Side-chain chemistry in a minibinder for the transcriptional regulator PhoP

The target is the alkaline phosphatase synthesis transcriptional regulatory protein PhoP from Lacticaseibacillus paracasei subsp. paracasei Lpp123, in a sequence that may cover only one domain of it. The binder is an 84-residue helical minibinder. Every structure and every binding effect described here is computed; nothing has been measured in a laboratory.

Target sequence: MTPKEFELLLYMAKRANRILSREQLLNAIWNFDYAGETRIVDVHISHLREKIEQDTKNPQYIRTVRGFGYKFEVAKT
Starting design: MSSSSARALFRRLIRVGQRIAENNKDPDARELFERALEAGDIKKALLLLLIILAQHADDDEDEEDEEIEELFEMAEKVYRALFQ

The two are predicted to dock like this:
């Protein structure tokens, strides 16, 4: 697990149930110039899912919101 | 913070986290957290604690937002001190 993976999950967990764009995540965690580098977000999301999701094909915590970004989802139980 | 004080902070964070996890209604997150602790996998335990804290923050009947923010800050401090 890398420091960026922890930082990414921390950022998203503090903003649970909010839709966070790839550009927002890239800026918050990597502080990059926005040109063309959002794929690093997708790679780190995939690595986080491998560590925390029981089924990465049907994630229960880190959800993709197609066309918008990612969401850390907490459900009332 | 880089030595015995980081370990003391970690122990306090885990003690509080285990207490929250006992009341957590997500059995998957609770079990994964406890298993990571038993295995000594501290990095994974901290990741799983973030899930438990987020679930706890969503329960607006029992906890204060200020306490939860403090716990997230502790988790970040512990991670940076132990694994940077």
């Amino acid at each position: 697990m890398t420091p960026k993976e922890f930082e990414l999950l921390l950022y998203m967990a503090k903003r649970a149930n909010r839709i966070l764009s790839r550009e927002q995540l890239l800026n918050a965690i990597w502080n990059f110039d926005y040109a063309g580098e959002t794929r690093i977000v997708d790679v780190h999301i995939s690595h986080l899912r491998e560590k925390i999701e029981q089924d990465t094909k049907n994630p229960q915590y880190i959800r993709t919101v197609r066309g918008f970004g990612y969401k850390f989802e907490v459900a009332k139980t | 913070m880089s030595s015995s004080s980081a370990r003391a902070l970690f122990r306090r964070l885990i003690r509080v986290g285990q207490r929250i996890a006992e009341n957590n209604k997500d059995p998957d997150a609770r079990e994964l957290f406890e298993r990571a602790l038993e295995a000594g996998d501290i990095k994974k335990a901290l990741l799983l604690l973030l899930i438990i804290l987020a679930q706890h923050a969503d329960d607006d009947e029992d906890e204060e937002d200020e306490e939860i923010e403090e716990l997230f800050e502790m988790a970040e401090k512990v991670y940076r001190a132990l694994f940077q």

In its modelled pose, the starting design lays two helices, helix 3 and helix 4, on the target, with a loop at one edge. From helix 3, the binder's L47 and L50 cover the target's F6 and L9, while I51 and A54 meet the target's F72. From helix 4, the binder's F72 rests on the target's L10, A13 and K14, Y79 covers M1, P3 and F6, and R80 forms a salt bridge with E7. In the loop, K25 contacts the target's T77 and D26 hydrogen-bonds to Y61. This design is the first template; each step mutates the current template, and a mutation is carried forward only when the template is replaced.

The first step makes two mutations, L to I at position 47 and R to N at position 80. The pair is predicted to bind worse, so the template stays. L47, on helix 3, touches the target's M1, F6, L9, L48 and K51, whereas I47 keeps only M1 and L9. On helix 4, R80 has its salt bridge with the target's E7, and N80 touches nothing there. A likely contributor is charge, since neutral N cannot replace that salt bridge, but the two mutations are not separated.

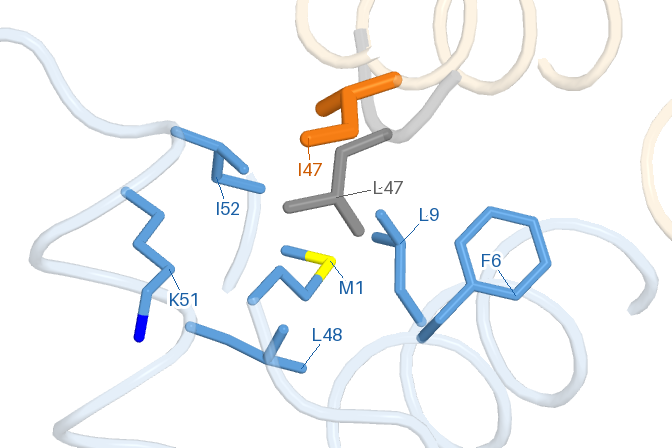
L to I at position 47, shown with the target's M1, F6, L9, L48, K51 and I52; the old side chain is gray, the new one orange and the target blue. Dashes in these pictures mark polar contacts in a single prediction; only those that persist from model to model count as bonds in the text.

The second step combines D to N at position 26, K to I at 44, L to K at 47 and A to P at 54. The set is predicted to bind far worse, and the template is kept. In the template, D26 bonds to the target's Y61, K44 only grazes K51, L47 covers its mostly hydrophobic patch, and A54 sits against A13 and F72. The variant has no reliable modelled placement, so its new contacts cannot be read. One plausible problem is K47, which brings a charge to a largely greasy site.

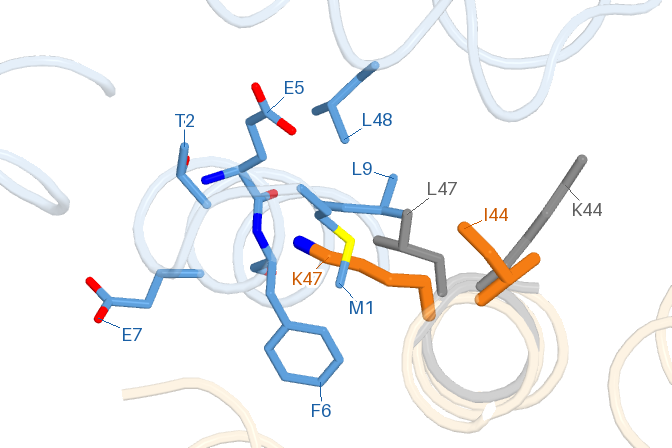
L to K at position 47 and K to I at position 44, laid onto the earlier design's pose near the target's M1, T2, E5, F6, E7, L9 and L48.

Next come D to K at position 26, K to E at 43, L to A at 50 and A to V at 81. Together they are predicted to bind far worse, and the template is unchanged. The old residues give a hydrogen bond to the target's Y61 from D26, contact with M1 from K43, and contact with F6, L9 and L10 from L50, while A81 touches nothing. Again the variant's pose is too uncertain to interpret. Size may matter at position 50, where A offers much less hydrophobic surface than L.

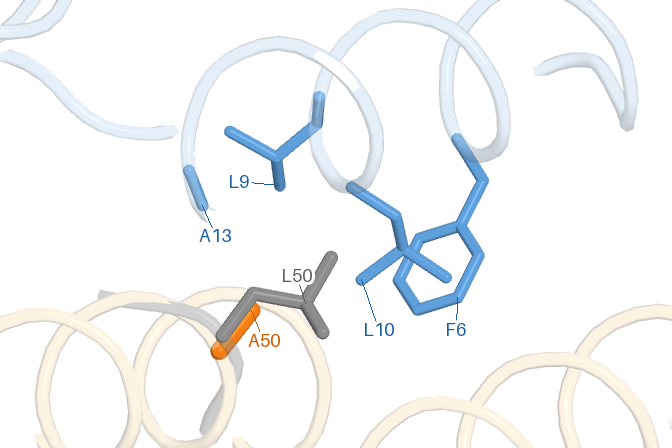
L to A at position 50, shown with the target's F6, L9, L10 and A13.

This step pairs L to R at position 32, on helix 2, with K to D at position 43, on helix 3. Predicted binding is about the same, and the template is not replaced. L32 only brushes the target's I52; R32 rests on it and hydrogen-bonds to its backbone. D43 still touches M1, as K43 does. Meanwhile the binder's D28 loses its hydrogen bond and packing with Q54. The new polar contact and the lost one may roughly cancel.

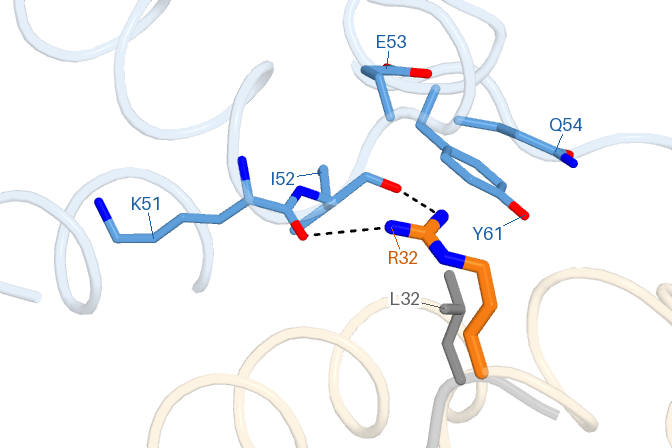
L to R at position 32, shown with the target's K51, I52, E53, Q54 and Y61.

Here the mutations are L to I at position 47 and L to A at position 50. The double mutant is predicted to bind far worse and is set aside. I47 keeps the target's M1, F6 and L9 but gives up L48 and K51; A50 keeps L9 but gives up F6 and L10. K43 also leaves M1, D28 leaves Q54, and the binder's E76 ends up near the target's E7, which carries the same charge. New contacts from L46 to F6 and from D58 to N17 do not make up for this. The smaller A50 probably leaves the hydrophobic patch less well covered.

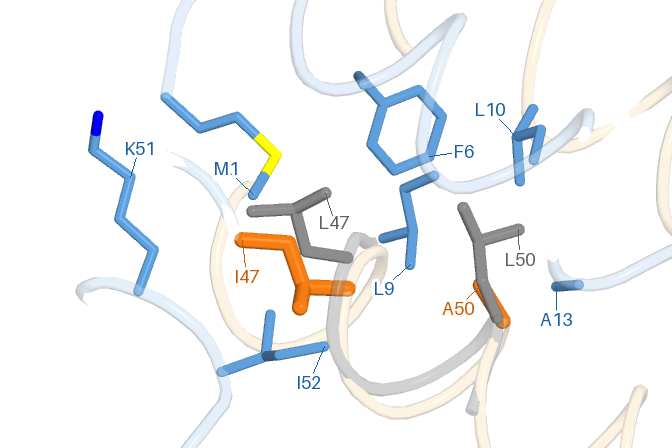
L to I at position 47 and L to A at position 50, shown with the target's M1, F6, L9, L10, A13, K51 and I52.

The next pair is A to E at position 29, on helix 2, and L to F at position 50. It is predicted to bind far worse, leaving the template in place. A29 has only marginal contact with the target's Y61, while L50 touches F6, L9 and L10. No trustworthy pose emerges for the variant. F is hydrophobic too, so polarity does not explain a problem at position 50; its larger ring may simply fit less well than L.

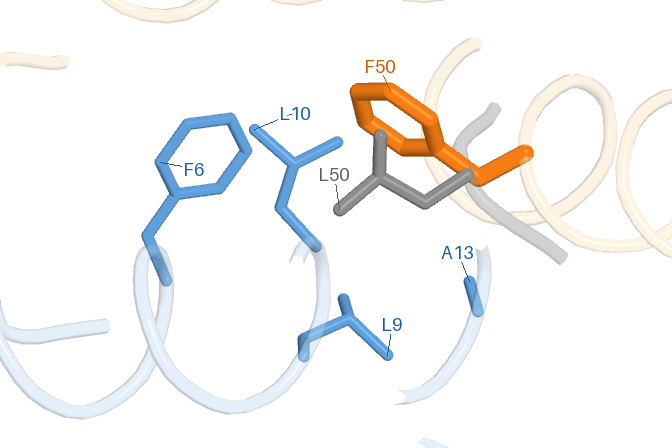
L to F at position 50, shown with the target's F6, L9, L10 and A13.

Now K becomes Q at position 25, in the loop, and A becomes V at position 54, on helix 3. This version is predicted to bind worse, and the template stays. Q25 loses K25's contact with the target's T77, including a hydrogen bond made by the binder's own backbone. V54 keeps A54's contacts with A13 and the target's F72 and adds V74, yet the binder's F72 no longer touches A13. The bulkier V may crowd that neighbor, though the pair cannot be untangled.

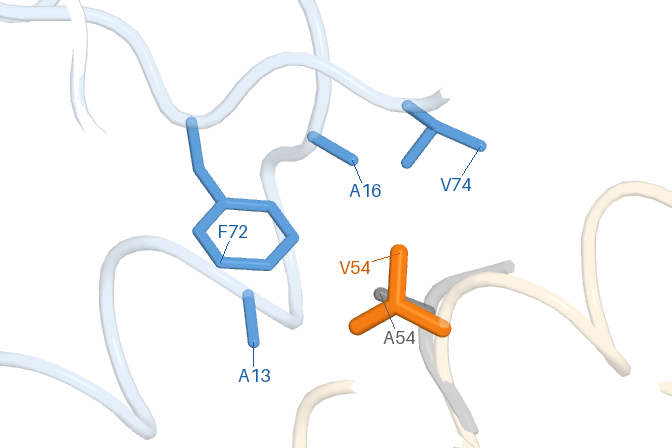
A to V at position 54, shown with the target's A13, A16, F72 and V74.

Four helix 3 mutations follow: K to D at position 43, L to T at 47, A to M at 57 and D to V at 58. The set is predicted to bind better, and all four enter the new template. D43 hydrogen-bonds to the backbone of the target's M1, which K43 had only packed against. T47 keeps just M1 from L47's wide contacts. M57 reaches K14, which A57 did not, and V58 touches K76 as well as V74. Nearby, D59 gains hydrogen bonds to T77, while Y79 gives up its packing on M1 and P3. Hydrophobic V may suit V74 better than charged D, but no single mutation can claim the gain.

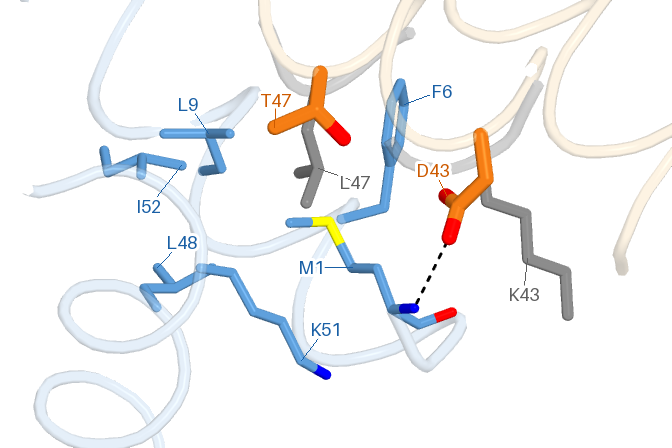
L to T at position 47 and K to D at position 43, shown with the target's M1, F6, L9, L48, K51 and I52.

From this template, the step tries T to D at position 47 and F to I at position 72. The pair is predicted to bind far worse and is not kept. T47 touches the target's M1, and F72, on helix 4, covers L10, A13 and K14. The variant gives no dependable pose to compare. The loss of an aromatic ring at position 72 could matter, since I is smaller and cannot cover the same surface.

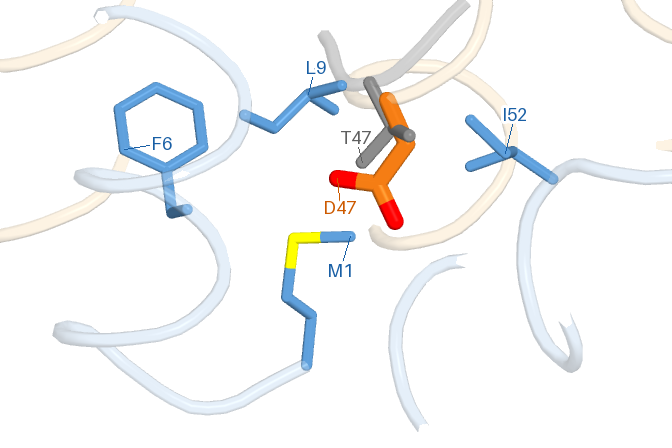
T to D at position 47, shown with the target's M1, F6, L9 and I52.

Two helix 4 mutations come next, E to R at position 70 and E to R at position 76. The pair is predicted to bind better and joins the template. E76 lies against the target's L10; R76 keeps that contact and adds a salt bridge with E7, although it also sits near the like-charged K14. Position 70 touches nothing on the target before or after. Elsewhere, E73 pairs with K14 and R80 pairs with E7, while F72 leaves L10. Opposite charge beside E7 is a likely benefit, though a role for R70 is not excluded.

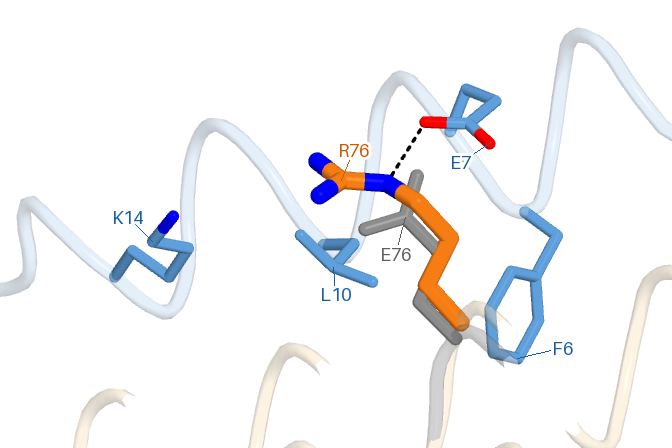
E to R at position 76, shown with the target's F6, E7, L10 and K14.

This step changes D to N at position 43, K to D at 44, M to A at 57 and Y to F at 79. The result is predicted to bind about as well as the template, which is retained. N43 keeps the hydrogen bond to the backbone of M1 and also packs there. D44 loses a marginal touch on K51, and A57 loses K14. Y79 hydrogen-bonds to the backbone of M1 and covers F6; F79 lacks the hydroxyl for that bond but spreads over M1, T2, P3 and F6. Added hydrophobic contact may offset the lost polar one.

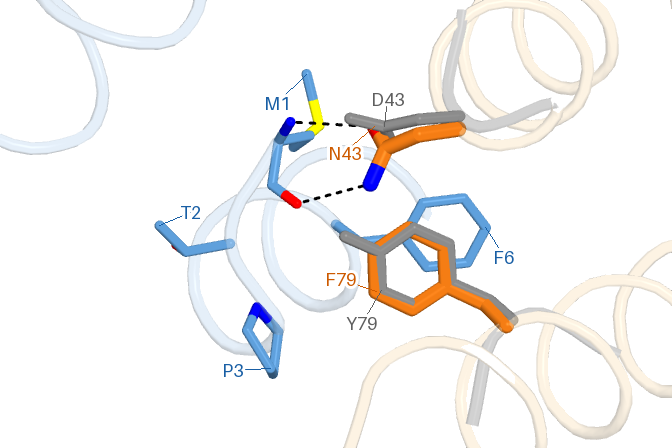
Y to F at position 79 and D to N at position 43, shown with the target's M1, T2, P3 and F6.

The mutations here are D to Y at position 26, K to Q at 44, V to W at 58 and A to M at 75. They are predicted to bind far worse as a group, and the template is unchanged. Y26 touches the target's T77 but loses D26's hydrogen bond to Y61. W58 keeps V74 and K76 and adds N17. Q44 still grazes K51, and M75, like A75, only grazes F6. The binder's F72 moves from A13 to L10. The lost bond to Y61 may contribute, but these contacts do not explain so large a drop.

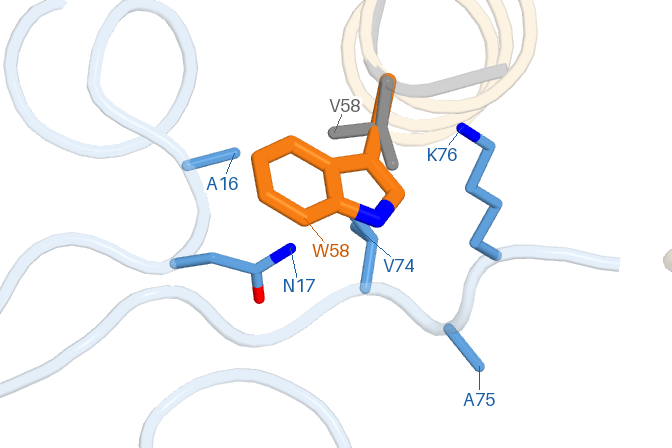
V to W at position 58, shown with the target's A16, N17, V74, A75 and K76.

The next set is D to S at position 26, E to N at 61, E to Y at 73 and R to F at 76. It is predicted to bind far worse and is dropped. S26 only brushes the target's Y61, and N61 loses E61's salt bridge with K76. Y73 trades a salt bridge with K14 for contact with L10, and F76 trades one with E7 for contact with P3 and F6. R80 loses its own bridge to E7 as well. Removing so many charge pairs probably costs more than the new hydrophobic contacts return.

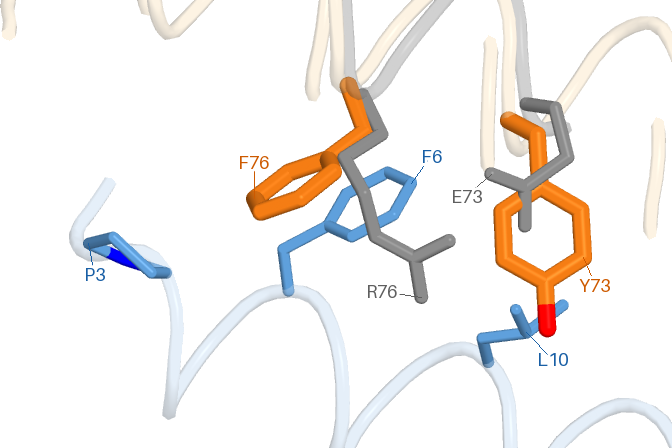
R to F at position 76 and E to Y at position 73, with the old binder laid onto the new pose, near the target's P3, F6 and L10.

Now K becomes F at position 25 and E becomes N at position 61, both in loops. Predicted binding is about the same, so the template stays. F25 loses K25's contact with the target's T77, and N61 has only a faint touch on K76 where E61 had a salt bridge. In exchange, the binder's E63 forms a salt bridge with the target's R18, and F72 reaches L10. One charge pair may be standing in for another.

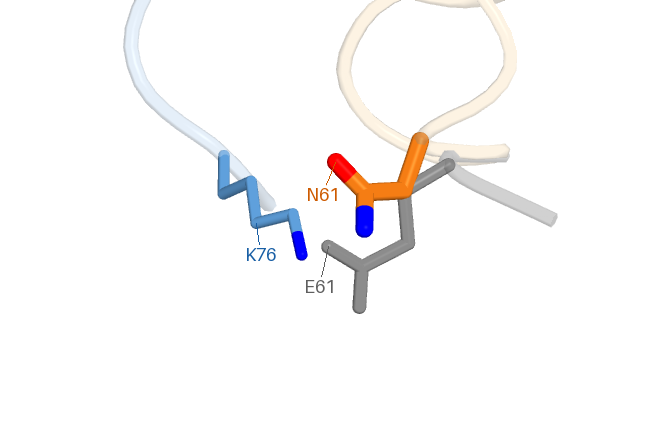
E to N at position 61, shown with the target's K76.

This step makes two hydrophobic exchanges, L to F at position 50 and F to L at position 72. The pair is predicted to bind far worse, and neither mutation is kept. L50 contacts the target's F6, L9 and L10, while the binder's F72 contacts A13 and K14. The variant cannot be placed with confidence. Both residues stay hydrophobic, so size and shape are likelier culprits than polarity.

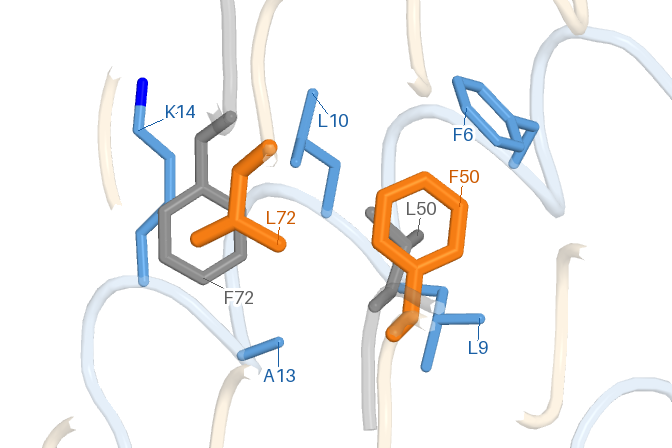
L to F at position 50 and F to L at position 72, shown with the target's F6, L9, L10, A13 and K14.

Here D changes to T at position 26, A to M at 54, M to W at 57 and Y to V at 79. The combination is predicted to bind far worse and goes no further. T26 loses the target's Y61, and W57 loses K14. M54 keeps A13 and gains L9 and L10 but leaves the target's F72. V79 touches P3 and F6 without Y79's hydrogen bond to the backbone of M1. D43 gains a salt bridge with K51, yet L50 leaves L10. The larger M54 may be displacing L50, though four changes overlap.

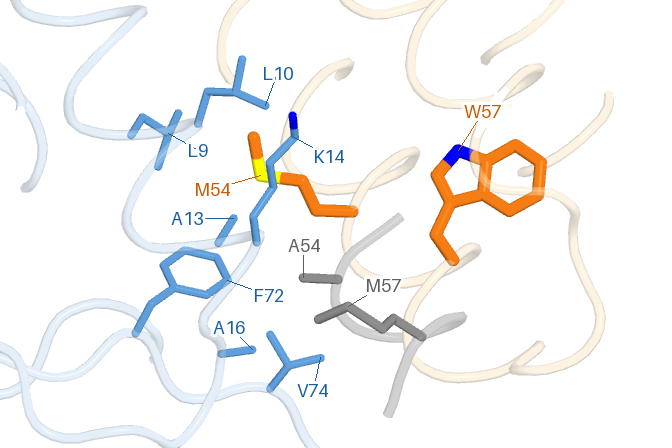
A to M at position 54 and M to W at position 57, shown with the target's L9, L10, A13, K14, A16, F72 and V74.

The pair now tested is T to I at position 47 and R to L at position 76. It is predicted to bind worse, and the template remains. I47 touches only the target's M1, just as T47 does. L76 keeps L10 and gains F6 but gives up the salt bridge with E7, along with R76's closeness to K14. Losing that charge pair is a reasonable explanation, with I47 a possible partner in the decline.

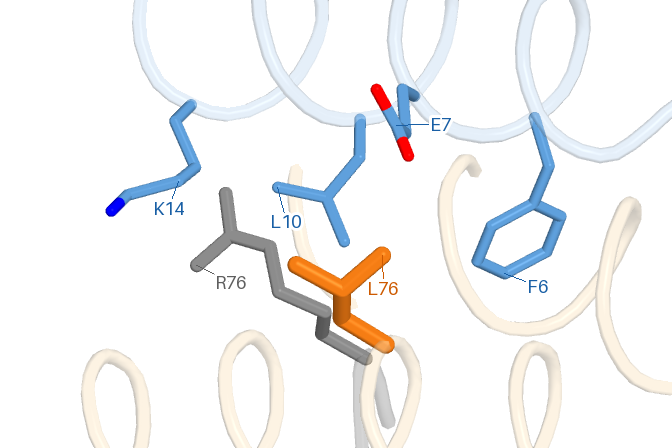
R to L at position 76, shown with the target's F6, E7, L10 and K14.

Next are K to R at position 25 and P to K at position 27, where the loop meets helix 2. The pair is predicted to bind better, and both mutations enter the template. K25 rests on the target's T77; R25 instead lies on A75 and hydrogen-bonds to the backbone of K76. Position 27 has no target contact in either form. Q55 gains V74, while D59 loses its hydrogen bonds to T77. R's larger polar group may help it hold this edge, but K27 could also contribute.

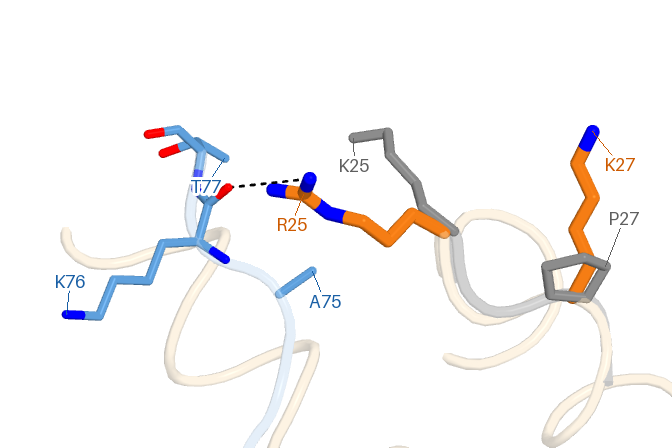
K to R at position 25 and P to K at position 27, shown with the target's A75, K76 and T77.

The step that follows sets E to R at position 38 and T to I at position 47. It is predicted to bind far worse, and the template is kept. Position 38, on helix 2, touches nothing on the target before or after. I47 keeps M1 and adds L9 and I52, so it gains contact. R25 leaves A75, and R76 no longer packs against E7. These modest losses do not explain the size of the drop.

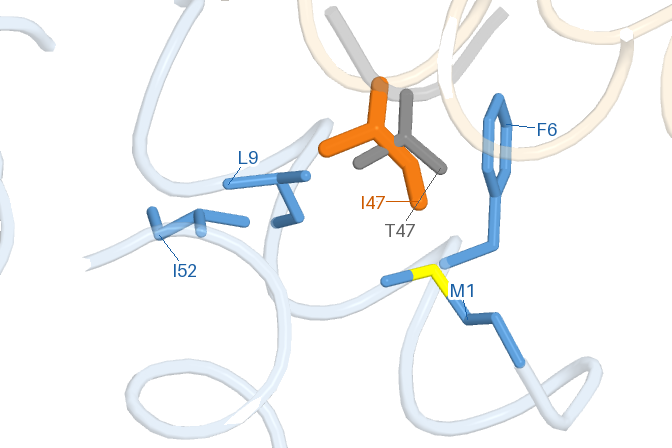
T to I at position 47, shown with the target's M1, F6, L9 and I52.

The overall best is therefore the template formed with R25 and K27, which also carries D43, T47, M57, V58, R70 and R76. It is predicted to bind far better than the starting design.

Final design: MSSSSARALFRRLIRVGQRIAENNRDKDARELFERALEAGDIDKALTLLLIILAQHMVDDEDEEDEEIERLFEMARKVYRALFQ

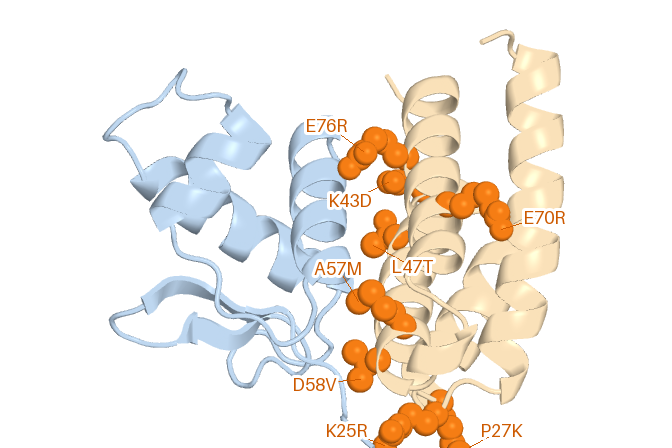
The whole final complex, with the target pale blue, the binder pale orange and the side chains that differ from the start as orange spheres.

What does this target want from a binder? The predictions favor a hydrophobic center framed by matched charges. On the binder, L50 covers the target's F6, L9 and L10, and F72 covers A13 and K14. Every set that replaces L50 with A or F, or F72 with I or L, is predicted to bind far worse, though never as a single mutation. Small A54 looks preferable to V, M or P, with the same caution. At position 58, V suits the area around V74 and K76, while the only set with W fares badly.

Around that center, the predictions favor R at position 76 and R80 facing the target's E7, with E69 and E73 facing K14. At the loop edge, R25 is the favored choice near A75 and K76. D26 is worth keeping for its bond to Y61, since all five sets that change it are predicted to bind far worse. Near M1, D43 and Y79 supply hydrogen bonds to the backbone, although the set with N43 and F79 holds even.

Position 47 is the subtle one. T belongs to the favored design despite touching little, K and D appear only in sets with far worse predictions, and I never helps, even when it adds contacts. More contact is thus no guarantee of better predicted binding. The predictions advise against charge at position 47, bulk at position 54 and the loss of charge partners near E7, and testing these mutations singly would show which of them matter most.